The target is the bacterial UPF0235 protein Helmi_20270.

Target sequence: MGWIQEQPGGSIRFRIRVQPRASKNEVCGLLDDALKVRLTAPPVDGEANAACLQFIAKTLGLSRSQVRLVAGETSRLKTLEVEGVSAEDLRKRFDI

Starting nanobody, numbered sequentially along its chain: EVQLLESGGGEVQPGGSLRLSCAASGFTFSDYYMSWYRQAPGKQREWVSTINTRGSTAYAESVKGRFTISRDNAKNTLYLQMSSLRAEDTAVYYCARETEGLDMYDYDFGMDVWGQGTLVTVKP

All structures and effects on binding described here are computed predictions rather than measurements.

## Round 1: Leu102, Asp103 and Tyr105

Together, Leu102→Pro, Asp103→Gly and Tyr105→Pro in the binder's CDR3 are predicted to diminish binding sharply, so the starting design remains the running best. There, Leu102 forms a main-chain hydrogen bond with target Arg76, Asp103 grazes target Thr74, and Tyr105 rests against target Pro43, Val44 and Asp45. The variant cannot be placed reliably, perhaps because two prolines and a glycine reshape the loop.

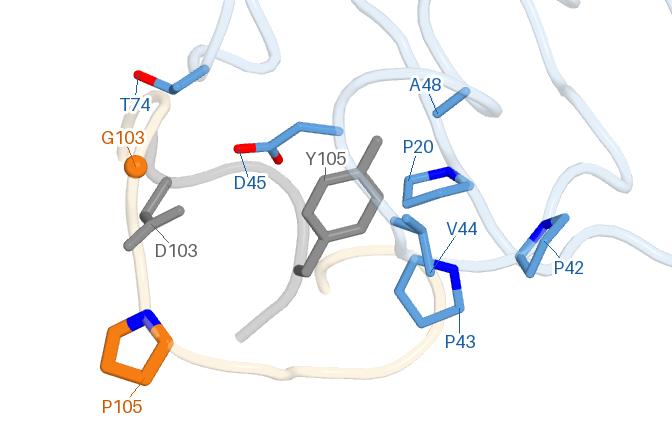
Tyr105→Pro and Asp103→Gly overlaid on the earlier pose near target Pro43, Val44 and Thr74, with old side chains gray, new ones orange and target residues blue. In every panel, a dashed line is a polar contact in that particular model; the discussion ignores those that don't recur across predictions.

## Round 2: Leu102

Leu102→Arg alone greatly diminishes predicted binding and leaves the binding mode uncertain. Arginine could in principle make the same backbone bond to target Arg76, so the side chain seems to matter. Its positive charge may be unwelcome near target Arg17 and Arg76.

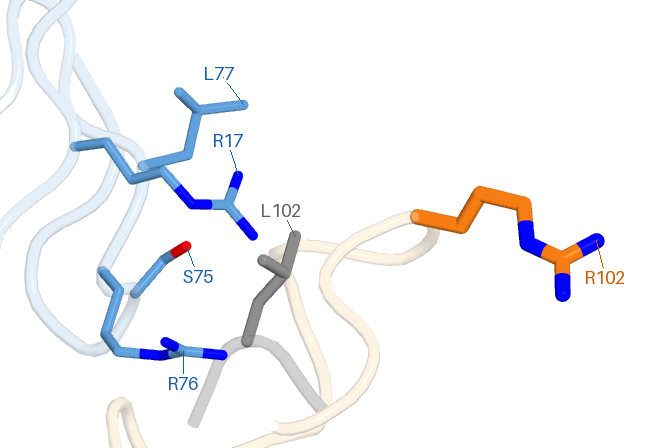
Leu102→Arg overlaid on the earlier pose beside target Arg17, Arg76 and Leu77.

## Round 3: Tyr33, Tyr59 and Leu102

Combining Tyr33→Asn in CDR1, Tyr59→Leu in CDR2 and Leu102→Phe is predicted to diminish binding severely. No dependable complex emerges. Asparagine removes the ring that lies against target Arg17 and Leu31, whereas Tyr59 only brushes target Cys28, but the three effects cannot be separated.

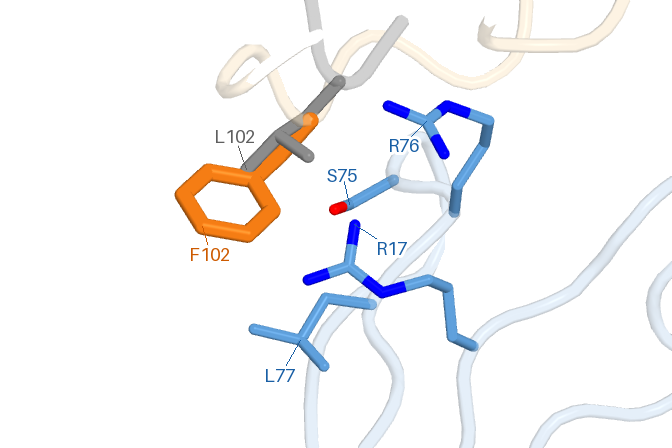
Leu102→Phe near target Arg17, Arg76 and Leu77.

## Round 4: Met104

With Met104→Asp in CDR3, modelled binding is greatly diminished. Methionine nestles among target Val18, Ala48, Ser75, Arg76 and Lys78, its backbone bonded to that of target Thr74. The variant finds no clear position, plausibly because a short, charged side chain is costly to bury in this partly nonpolar site.

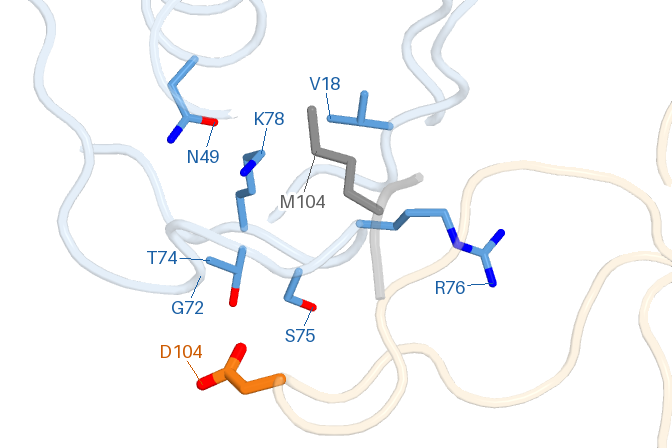
Met104→Asp overlaid on the earlier pose among target Val18, Ser75, Arg76 and Lys78.

## Round 5: Thr99

Thr99→Pro in CDR3 is predicted to boost binding, and the variant becomes the running best. Both residues hydrogen-bond to target Arg76 through the backbone, so the contacts do not explain the gain. Proline may hold the loop in a suitable shape.

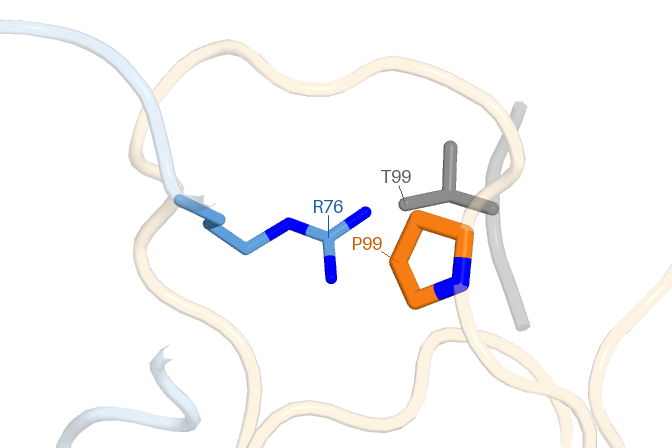
Thr99→Pro beside target Arg76.

## Round 6: Tyr33 and Glu98

Pairing Tyr33→Ile with Glu98→Gln markedly diminishes predicted binding, and the pose becomes unreliable. Glu98 in CDR3 forms salt bridges with target Arg17 and Arg76, which neutral glutamine cannot reproduce. Losing the aromatic ring against target Arg17 and Leu31 may add to the cost.

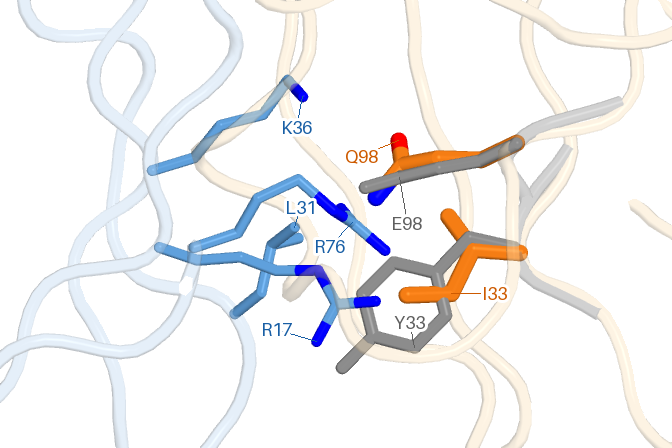
Glu98→Gln and Tyr33→Ile overlaid on the earlier pose near target Arg17, Leu31, Lys36 and Arg76.

## Round 7: Leu102, Tyr105 and Tyr107

The substitutions Leu102→Pro, Tyr105→Pro and Tyr107→Leu are expected to diminish binding greatly. In the running best, Leu102 bonds to target Arg76 and touches target Leu77, while Tyr105 and Tyr107 make little or no contact. The variant has no settled placement, possibly because the prolines distort CDR3.

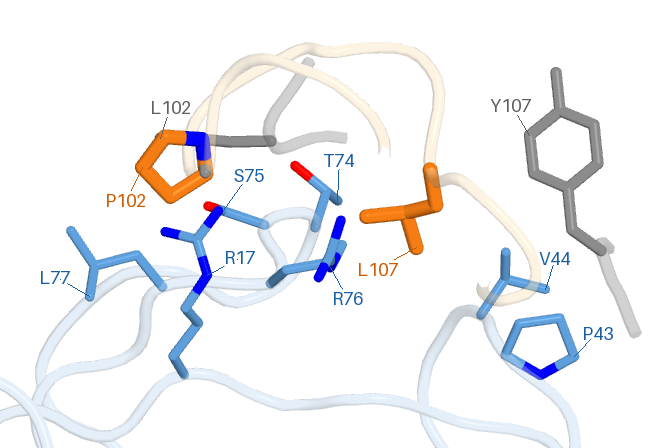
Leu102→Pro and Tyr107→Leu with target Pro43, Arg76 and Leu77.

## Round 8: Pro99

Pro99→Glu sharply diminishes computed binding, so proline stays. Its backbone bond to target Arg76 is not replaced by any reliable contact, despite the opposite charges of glutamate and arginine. This suggests that loop shape matters more here than charge pairing.

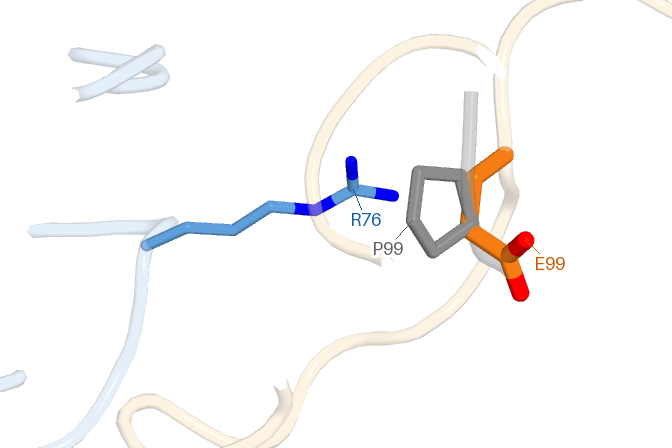
Pro99→Glu next to target Arg76.

## Round 9: Thr50, Asp103 and Met104

Introducing Thr50→Met, Asp103→Pro and Met104→Gly is predicted to diminish binding heavily, leaving no convincing complex. Glycine removes the side chain that now contacts target Pro20, Pro43, Ala48, Ser75 and Arg76. That is a likely cause, although added bulk beside target Lys36 or a proline near target Thr74 could contribute.

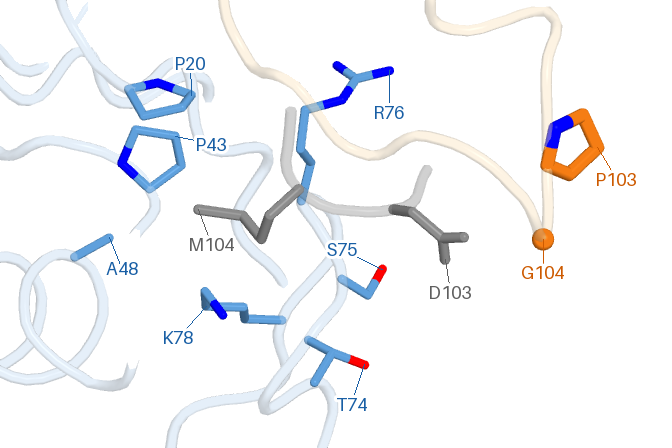
Met104→Gly and Asp103→Pro overlaid on the earlier pose near target Pro20, Pro43, Thr74 and Arg76.

## Round 10: Thr50

Thr50→Glu in CDR2 leaves predicted binding about the same and is not retained. Where threonine simply touches target Lys36, glutamate forms a salt bridge and also reaches target Leu31. Elsewhere, CDR3 gains contacts with target Arg76 and Pro43 but loses its backbone bond to target Thr74, so the changes may offset one another.

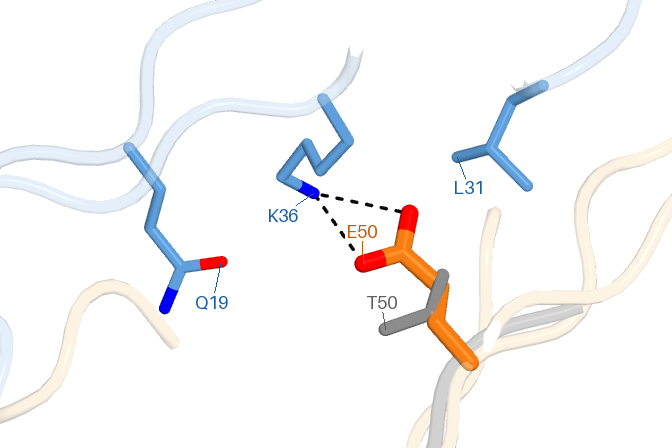
Thr50→Glu among target Gln19, Leu31 and Lys36.

## Round 11: Asn52

Asn52→Ile in CDR2 is predicted to diminish binding steeply. Asparagine hydrogen-bonds to target Asp32, which isoleucine's side chain cannot do. A branched, nonpolar group beside that carboxylate may explain why the variant lacks a well-defined pose.

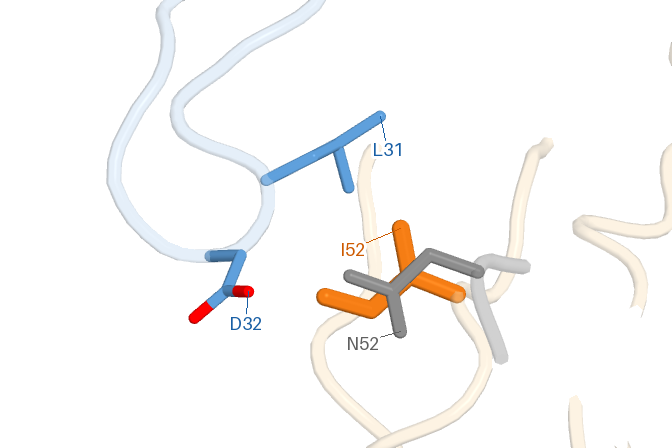
Asn52→Ile beside target Leu31 and Asp32.

## Round 12: Tyr33, Tyr105 and Asp106

With Tyr33→Ile, Tyr105→Pro and Asp106→Asn, predicted binding is much diminished. Ile33 keeps contact with target Arg17 but not Leu31, Pro105 gains a backbone bond to target Arg21, and binder residue 106 has no lasting contact in either form. CDR3 also loses its main-chain pairing with target Arg76 and Thr74, which may outweigh the new contacts.

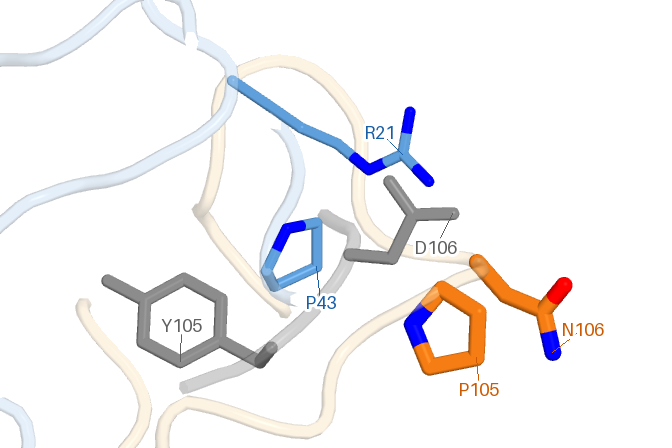
Tyr105→Pro and Asp106→Asn near target Arg21 and Pro43, with the old binder overlaid on the new pose.

## Round 13: Arg54, Gly101 and Leu102

Arg54→Lys, Gly101→Tyr and Leu102→Trp together diminish modelled binding severely, and no trustworthy arrangement results. Lysine preserves the charge that Arg54 pairs with target Asp32. The two large rings are therefore likelier causes, as they may crowd the stretch of CDR3 whose backbone binds target Arg76.

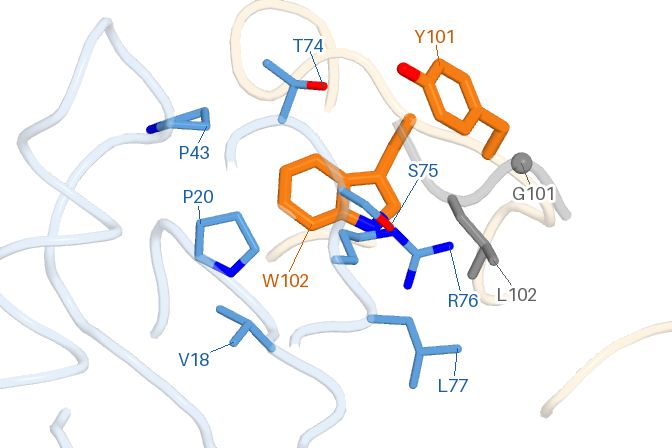
Leu102→Trp and Gly101→Tyr overlaid on the earlier pose around target Ser75, Arg76 and Leu77.

## Round 14: Ser56 and Leu102

The pair Ser56→Arg and Leu102→Phe is predicted to diminish binding greatly. Ser56 in CDR2 lies against target Leu31 and bonds to the backbone of target Asp32, while Leu102 adjoins target Leu77. Both replacements are larger, but with the variant's position unresolved, neither can be singled out.

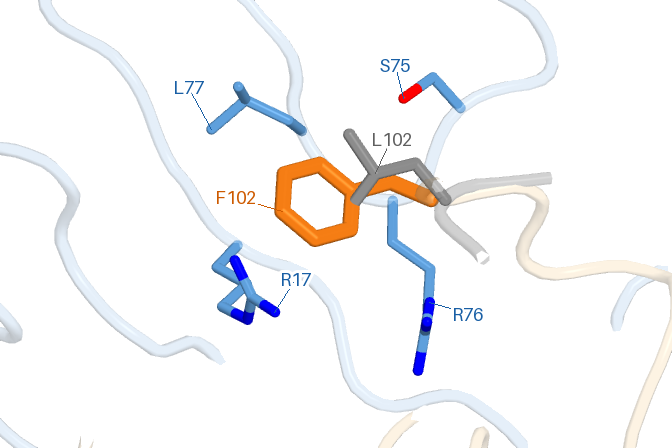
Leu102→Phe alongside target Ser75, Arg76 and Leu77.

## Round 15: Ser56 and Phe109

Ser56→Tyr and Phe109→Asp boost predicted binding, and both enter the running best. Asp109 in CDR3 keeps the backbone bond to target Gln19 and adds a main-chain bond with target Arg21 and a salt bridge with target Arg38. Tyr56 rests on target Leu31 and Asp32, although the binder's Asn52 and Met104 lose their hydrogen bonds. An acid probably suits this basic patch, but its contribution is not isolated.

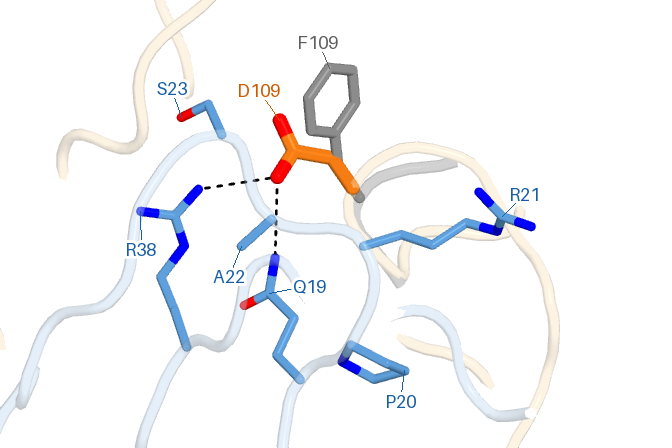
Phe109→Asp among target Gln19, Arg21, Ser23 and Arg38.

## Round 16: Tyr56 and Gly110

Tyr56→Lys with Gly110→Gln is expected to diminish binding sharply. Lysine removes the ring lying on target Leu31 and Asp32, while glutamine adds bulk where Gly110 skims target Gln19 and Pro20. Either change might account for the variant's uncertain placement.

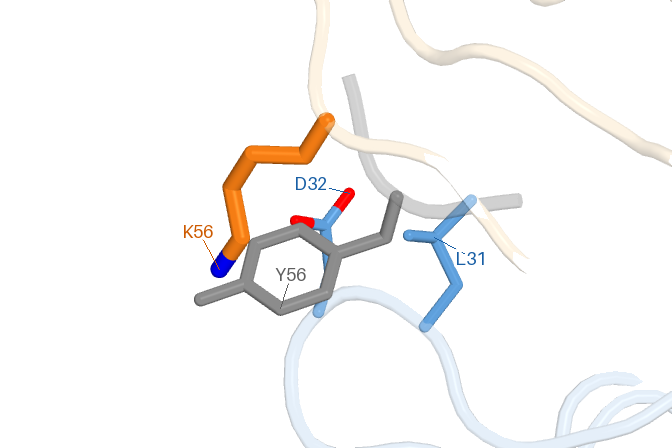
Tyr56→Lys near target Leu31 and Asp32.

## Round 17: Asn52

Asn52→Ser is predicted to boost binding and is carried forward. Asn52 by now makes only glancing contact, and the smaller serine restores the hydrogen bond to target Asp32. Its neighbours appear to fit more closely too: binder Tyr33 bonds to the same aspartate, Thr50 meets target Leu31, and Arg54 forms a salt bridge with target Asp33.

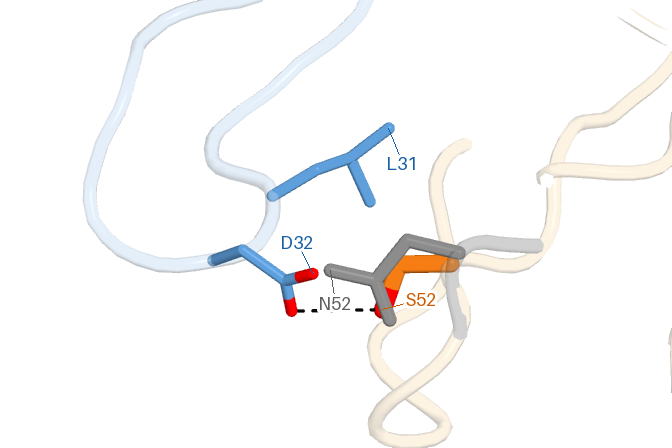
Asn52→Ser beside target Leu31 and Asp32.

## Round 18: Tyr33, Tyr56 and Asp109

Together, Tyr33→Phe, Tyr56→Ser and Asp109→Glu boost computed binding and give a new running best. Glu109 retains the bonds to target Gln19, Arg21 and Arg38, adds side-chain hydrogen bonds to target Gln19 and Ser23, and touches target Ala22. Phe33 stays against target Arg17 and Leu31 but gives up the bond to target Asp32, whose backbone Ser56 again engages. Glutamate's longer reach is a plausible source of the gain, though the three substitutions are tested only jointly.

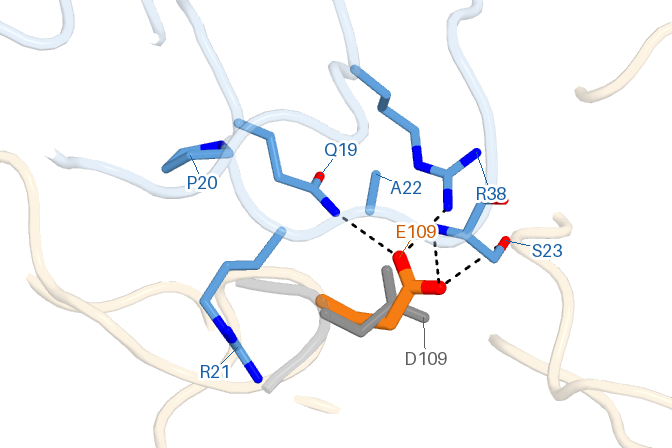
Asp109→Glu among target Gln19, Arg21, Ala22, Ser23 and Arg38.

## Round 19: Tyr107 and Glu109

Tyr107→Pro and Glu109→Asp are predicted to diminish binding, and neither is kept. Binder residue 107 loses its faint contacts, and Asp109 merely grazes target Pro20 and Arg76 in place of glutamate's polar network, although Met104 regains its bond to target Thr74. Since aspartate engages the target in round 15, the shorter side chain is unlikely to be the whole cause, and proline may displace the loop.

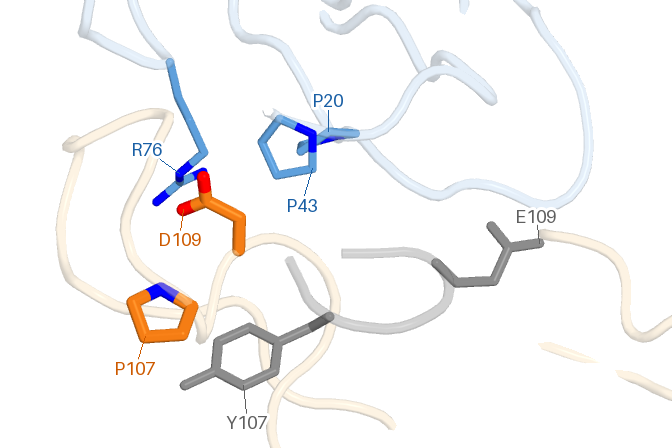
Glu109→Asp and Tyr107→Pro near target Pro20, Pro43 and Arg76, with the old binder overlaid on the new pose.

## The final design and what the target favors

The design from round 18 is the best overall: EVQLLESGGGEVQPGGSLRLSCAASGFTFSDYFMSWYRQAPGKQREWVSTISTRGSTAYAESVKGRFTISRDNAKNTLYLQMSSLRAEDTAVYYCAREPEGLDMYDYDEGMDVWGQGTLVTVKP

It differs from the start by Tyr33→Phe, Asn52→Ser, Thr99→Pro and Phe109→Glu, which together are predicted to boost binding greatly and give a confidently modelled interface.

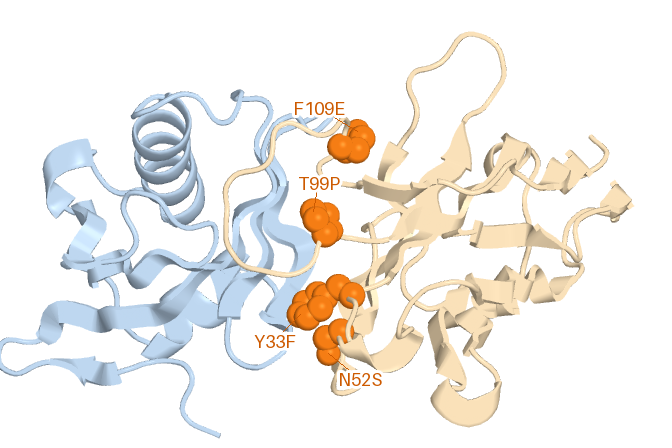
The final complex, with the target pale blue, the binder pale orange and side chains that differ from the start as orange spheres.

The predictions favor a CDR3 that meets the target's basic residues with well-placed acids: Glu98 against target Arg17, Lys36 and Arg76, and Glu109 against target Arg38 and the segment from Gln19 to Ser23. Between them, the binder's backbone holds target Arg76, with proline preferred at 99 and the nonpolar Leu102 and Met104 providing packing. Around target Leu31 and Asp32, the favored binder has an aromatic ring at 33 and a small hydrogen-bonding residue at 52, with serine or tyrosine accommodated at 56.

The predictions disfavor glutamate at binder position 99, arginine at 102, aspartate at 104 and isoleucine at 52. Large rings at 101 or 102 and prolines at 102, 103, 105 or 107 also appear best avoided, although that evidence comes only from combined substitutions.